# Mutating a minibinder against an XRE family regulator

The target is a DNA-binding XRE family transcriptional regulator from Sphingobacterium.

Target sequence: MKIGNTIKGLRKSQGLNQSELSEKAGITQTALSQIEGNKKFPSQNTLEAISAALGVTNAAIYIMSATVDDVPAENRETFKKVYPSLKNMLEELFIS

Starting binder: MKKKKKKKLDKILFVEFFIEALKIIILNMNPNFKEEDVDAYYDPETGKVTLILKDNGKEIFNVEFDATPDGFEEAIKELKKVKKELEKQ

Predicted starting complex, target first:
């Protein structure tokens, strides 16, 4: 799961740079840069602050960040067939 | 946990992941929809998912589908239709 990619995509879609989002979330720009680069996984409190600043829930970030590697092998075929359509709908709602 | 029981649990959790994604989509299609307006549940004994959306207590959307790739794809198509109708309002 690479939540940094999702956070970066949401930030860019809102026209925010890292300084603007980090200020809005009450974290340092360095911390945000590490999170978006998938170098550091945020604490629950940090993720809540980022998601609130982006206008989404933690659940939305987790769901949009899912990859086939997160899925047990017997369910990967269904994931590959269905998840892209769900992700596209979520991106249309939040990233447009 | 025995292998057979673990596979059943893994299937339930996997289906619940898609159900949660569908609920998030529905709740964000209109700012007036609240969590109590959406019911979504999976019955592993029948293999069916139920999605219900209420507007002021009235069911405006109610579908039942198989928890299969085809079933989820059809549910997504139906949700896209609802989204288009809401955008016309």
């Amino acid at each position: 799961m690479k939540i940094g990619n999702t956070i970066k995509g949401l930030r860019k879609s809102q026209g925010l740079n890292q300084s603007e989002l980090s200020e809005k979330a009450g974290i340092t720009q360095t911390a945000l840069s590490q999170i978006e680069g998938n170098k550091k996984f945020p604490s629950q409190n940090t993720l809540e602050a980022i998601s609130a600043a982006l206008g989404v829930t933690n659940a939305a970030i987790y769901i949009m960040s899912a990859t086939v590697d997160d899925v047990p092998a017997e369910n990967r075929e269904t994931f590959k067939k269905v998840y892209p359509s769900l992700k596209n709908m979520l991106e249309e709602l939040f990233i447009s | 946990m025995k292998k057979k029981k673990k596979k059943k649990l893994d299937k339930i959790l996997f289906v619940e992941f898609f159900i949660e994604a569908l609920k998030i989509i529905i709740l964000n299609m209109n700012p007036n929809f609240k969590e109590e307006d959406v019911d979504a549940y999976y019955d592993p004994e029948t293999g069916k998912v139920t999605l219900i959306l209420k507007d002021n207590g009235k069911e405006i959307f109610n579908v039942e589908f198989d928890a299969t790739p085809d079933g989820f794809e059809e549910a997504i198509k139906e949700l896209k239709k609802v989204k288009k109708e809401l955008e016309k309002q």

All structures and outcomes here come from computation, not from measurement.

## Step 1: V49A

Q: Binder V49, on strand 2, makes no lasting contact with the target. What does shortening it to alanine do?

A: Predicted binding is essentially unchanged. A49 also stays clear of the target, and the starting design is kept.

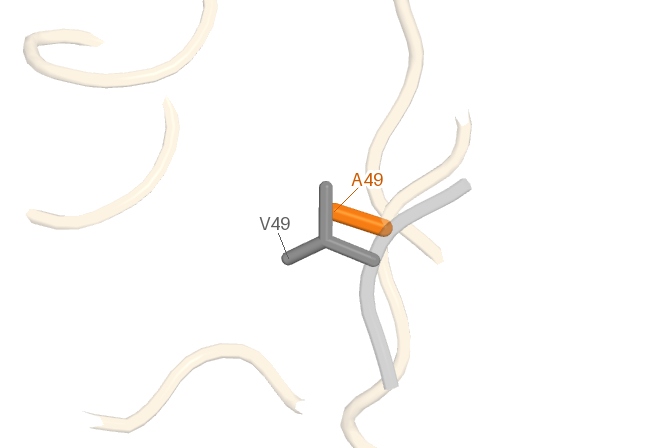
V49A, with the old side chain gray and the new one orange; target residues, blue in these close-ups, are too distant to appear here. In every panel, a dashed line is a polar contact in that particular model; the text counts only contacts that most of the models share.

## Step 2: K88S

Q: K88, on binder helix 2, also lies outside the interface. Does its charge matter?

A: Apparently not: the modelled interaction holds level. Serine gains no contact, and K88 stays.

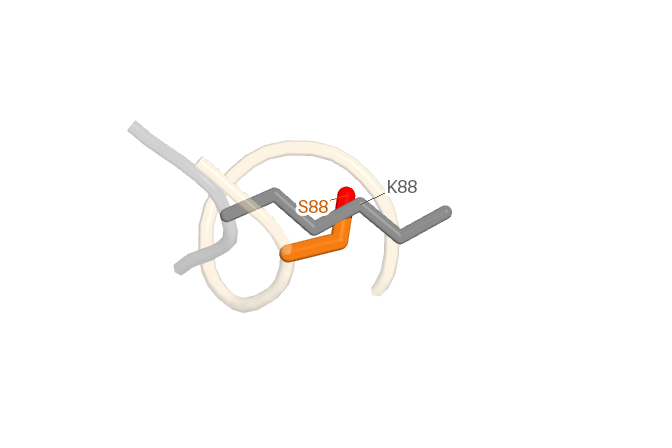
K88S, with no target residue near enough to draw.

## Step 3: F17M

Q: F17, on binder helix 1, rests against target I63, A66 and Y83. Can methionine stand in?

A: This mutation is predicted to weaken binding greatly, leaving no reliable placement on the target. A flexible chain probably cannot reproduce the ring's broad, flat face.

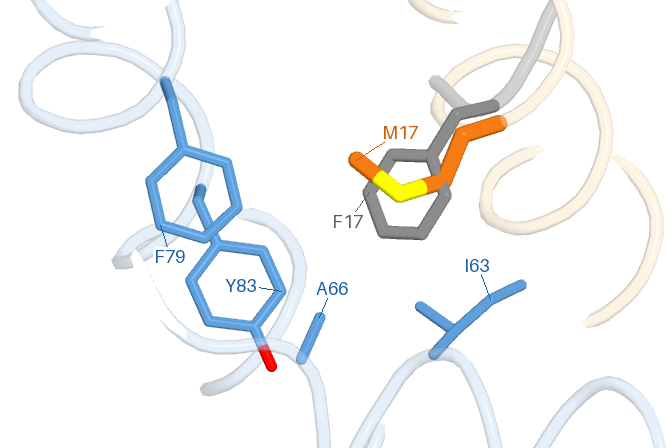
F17M beside target I63, A66, F79 and Y83.

## Step 4: F17Y

Q: Tyrosine keeps the ring that meets target I63, A66 and Y83, and adds a hydroxyl. How does it fare?

A: The variant is far less likely to bind, by the model, and its position is uncertain. The hydroxyl may be crowded or lack a hydrogen-bond partner.

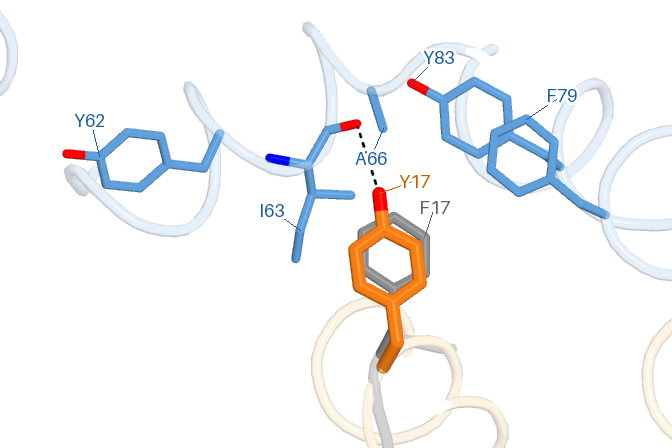
F17Y with target Y62, I63, A66, F79 and Y83.

## Step 5: A21E

Q: A21, on binder helix 1, touches target I63. What happens with glutamate there?

A: The modelled interaction gets much weaker, with no dependable docking. Pushing a larger, charged group against a hydrophobic surface is the likely cost.

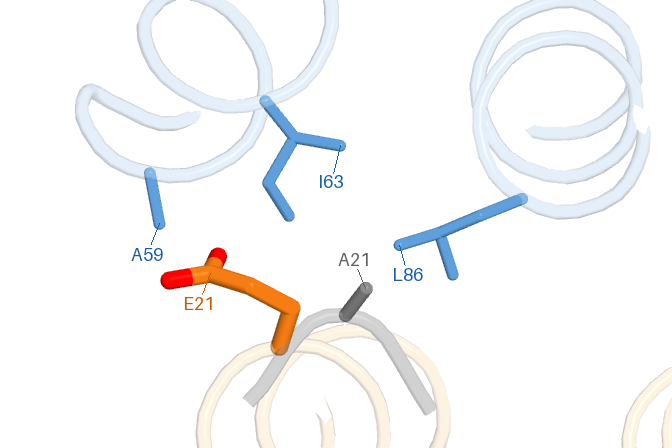
A21E near target A59, I63 and L86.

## Step 6: F17V

Q: Can small, branched valine take over F17's contacts with target I63, A66 and Y83?

A: F17V is a far poorer predicted binder, with no convincing bound arrangement. Valine probably falls short of these residues, and it suits helices less well.

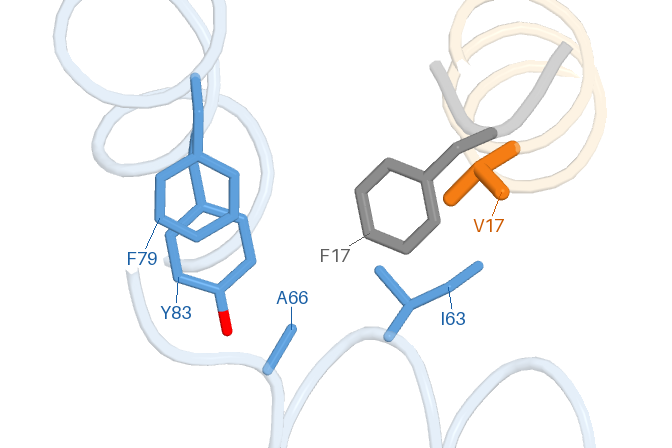
F17V facing target I63, A66, F79 and Y83.

## Step 7: I24L/I60L

Q: I24, on binder helix 1, contacts target A59, A60, L90 and F94, while binder I60, on strand 3, has no regular target partner. What if both become leucine?

A: The pair is predicted to strengthen binding and becomes the best design so far. L24 keeps target A60, L90 and F94 but leaves A59, and binder L60 stays outside the interface. Binder E20 and A21 lose target I63.

Added contacts therefore do not explain the gain. Leucine may fit helix 1 better, or L60 may help the binder's fold, but neither mutation is tested alone.

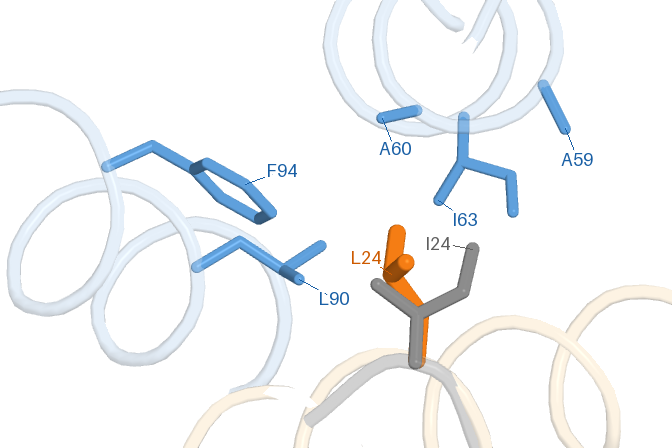
I24L with target A59, A60, I63, L90 and F94.

## Step 8: F17L

Q: In this design, binder F17 still meets target I63, A66 and Y83. Will leucine serve?

A: Predicted binding falls sharply, and the complex cannot be modelled with confidence, so F17 stays. Taken together, the four replacements suggest a site that needs a flat, wholly nonpolar ring.

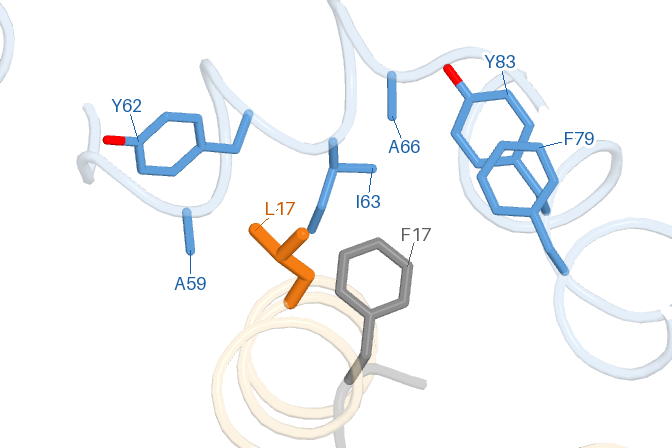
F17L among target A59, Y62, I63, A66, F79 and Y83.

## Step 9: E73L

Q: E73, on binder helix 2, only grazes target K81. What comes of trading its charge for leucine?

A: The variant is predicted to bind more tightly, and E73L is carried forward. L73 lies against target V82, and binder A21 now reaches target L86. A nonpolar side chain plausibly extends the hydrophobic interface, whereas glutamate gained little from the nearby lysine.

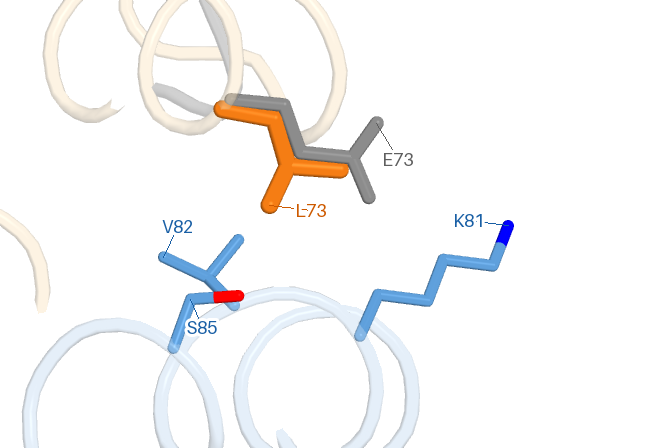
E73L next to target K81, V82 and S85.

## Step 10: D10Y

Q: D10, on binder helix 1, touches target P72 and starts out near the like-charged target E74. How does tyrosine compare?

A: The modelled interaction gets weaker, so D10 remains. Y10 still touches P72 but finds no new partner. Removing a possible repulsion is evidently not enough, and the contacts do not explain the decline.

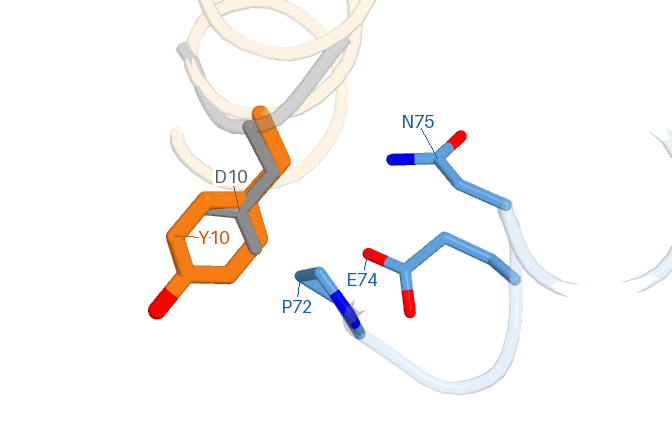
D10Y near target P72, E74 and N75.

## Step 11: F14Y

Q: F14, on binder helix 1, contacts target V71, N75, T78 and F79. What does an added hydroxyl do?

A: It is predicted to weaken binding, and the mutation is dropped. Y14 holds N75 and T78 but loses V71 and F79. The longer, more polar side chain may fit awkwardly here.

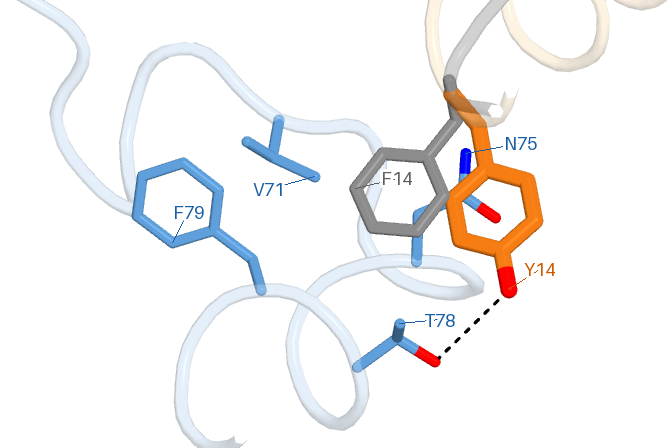
F14Y with target V71, N75, T78 and F79.

## Step 12: F14L

Q: What if leucine replaces the same ring, facing target V71, N75, T78 and F79?

A: The result is a better predicted binder and the new best design so far. L14 keeps only N75 and T78, just as tyrosine did, so losing V71 and F79 cannot alone explain step 11.

Binder D10 gains a hydrogen bond, involving the backbone, with target N75, while binder L73 eases away from target V82. The smaller leucine may let helix 1 settle into a position that allows this bond.

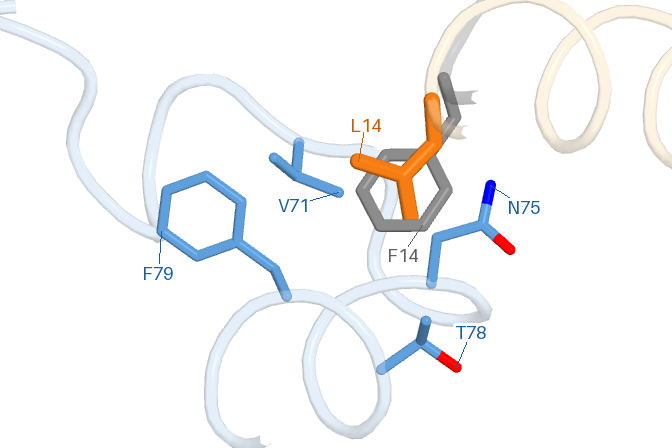
F14L with target V71, N75, T78 and F79.

## Step 13: L73I

Q: Binder L73 now just brushes target K81, V82 and S85. Does isoleucine make a difference?

A: Predicted binding stays about the same, and L73 is retained. I73 skims the same three residues, so branching seems unimportant at this loose edge.

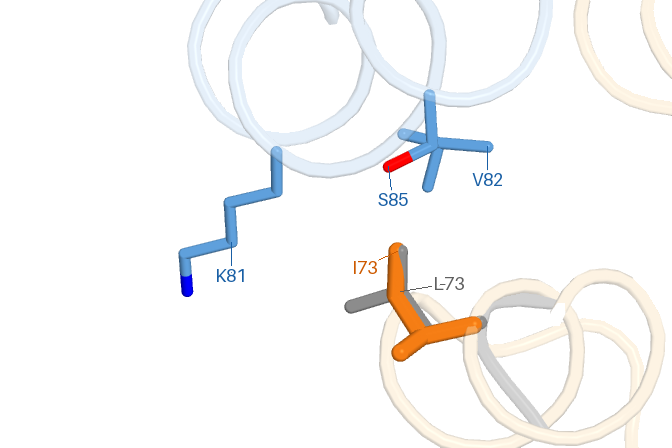
L73I beside target K81, V82 and S85.

## Step 14: K83E

Q: K83, on binder helix 2, leans on target L93. What follows from reversing its charge?

A: The variant is predicted to bind far more weakly and is set aside. E83 makes only glancing contact with target M89 and L93. Elsewhere, binder D10, F18 and L24 lose target P72, T78 and I63, respectively, suggesting that the whole binder shifts. Glutamate offers L93 a shorter hydrocarbon stem than lysine does, and nearby target E92 may repel it.

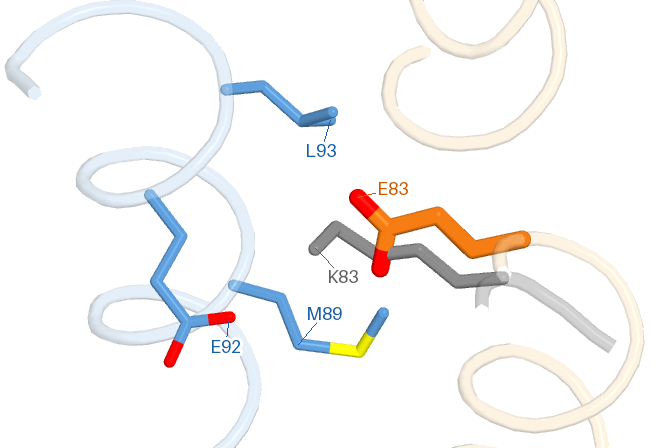
K83E near target M89, E92 and L93.

## Step 15: F18L/I25K

Q: On binder helix 1, F18 contacts target T78, F79, V82, Y83 and L86, and I25 contacts target L86, M89, L90 and L93. What do leucine and lysine do in their places?

A: By the model, binding becomes far less likely, and no trustworthy complex emerges. L18 may underfill its site, and K25 would bring charge into a hydrophobic patch. Either or both could be responsible, and neither is kept.

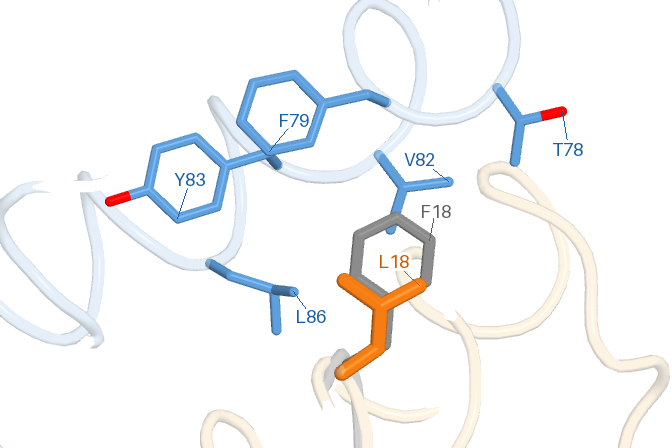
F18L, with the variant overlaid on the earlier design's pose, beside target T78, F79, V82, Y83 and L86.

## Step 16: F18W/K83A

Q: Binder F18 sits among target T78, F79, V82, Y83 and L86, while binder K83 touches target L93. What if the first grows to tryptophan and the second shrinks to alanine?

A: The modelled interaction gets far weaker, the docking is unresolved, and both mutations are discarded. Tryptophan may be too bulky, and alanine may not reach L93, but their effects cannot be separated.

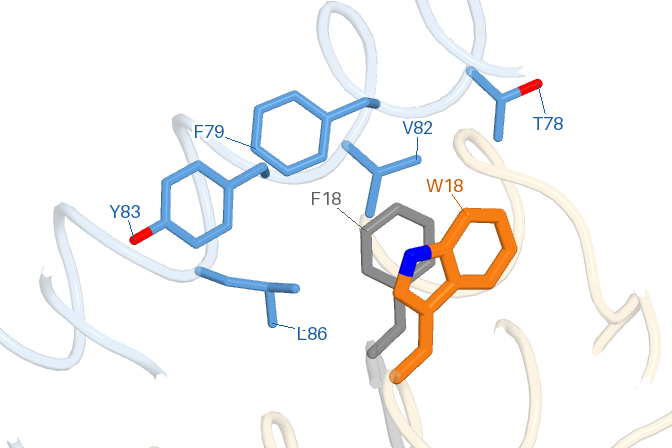
F18W, with the variant overlaid on the earlier design's pose, beside target T78, F79, V82, Y83 and L86.

## The final design

The overall best comes from step 12 and carries F14L/I24L/I60L/E73L. It is a far better predicted binder than the start, with a confidently modelled interface.

Final binder: MKKKKKKKLDKILLVEFFIEALKLIILNMNPNFKEEDVDAYYDPETGKVTLILKDNGKELFNVEFDATPDGFLEAIKELKKVKKELEKQ

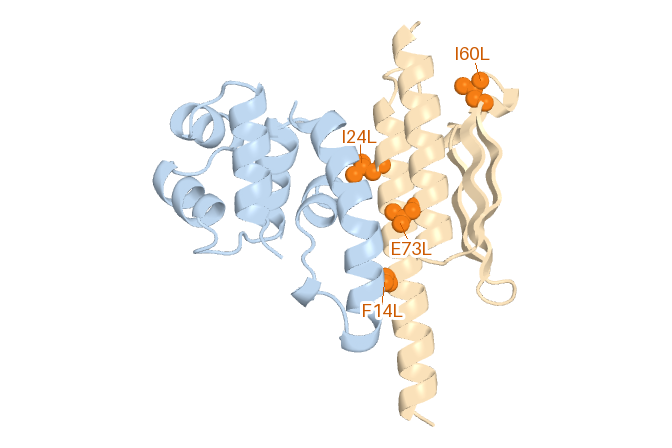
The final complex, with the target pale blue, the binder pale orange and side chains that differ from the start as orange spheres.

## What this target wants from a binder

The predictions favor closely fitted nonpolar side chains on binder helix 1, covering a largely hydrophobic, helical target surface. The clearest preference is phenylalanine at binder position 17, against target I63, A66 and Y83. Binder F18 and I25 cover the stretch from target T78 to L93 and are worth keeping, though they are changed only in double mutants. Small A21 fits beside target L86. Leucine is favored at binder position 14, by target N75 and T78. Binder L24 meets target A60, I63, L90 and F94, with its predicted benefit shown only alongside I60L.

On binder helix 2, P69, F72, I76 and K80, all untested, line the target from T78 to M89. The model favors leucine or isoleucine at binder position 73 and lysine at 83, against target L93. It also prefers keeping binder D10, which hydrogen-bonds to target N75 despite the like charge of target E74.

The predictions argue against tyrosine at binder positions 10, 14 and 17, nonaromatic replacements at 17, and glutamate at 21 or 83. More bulk or more contacts need not help: the fit of each side chain appears to matter more.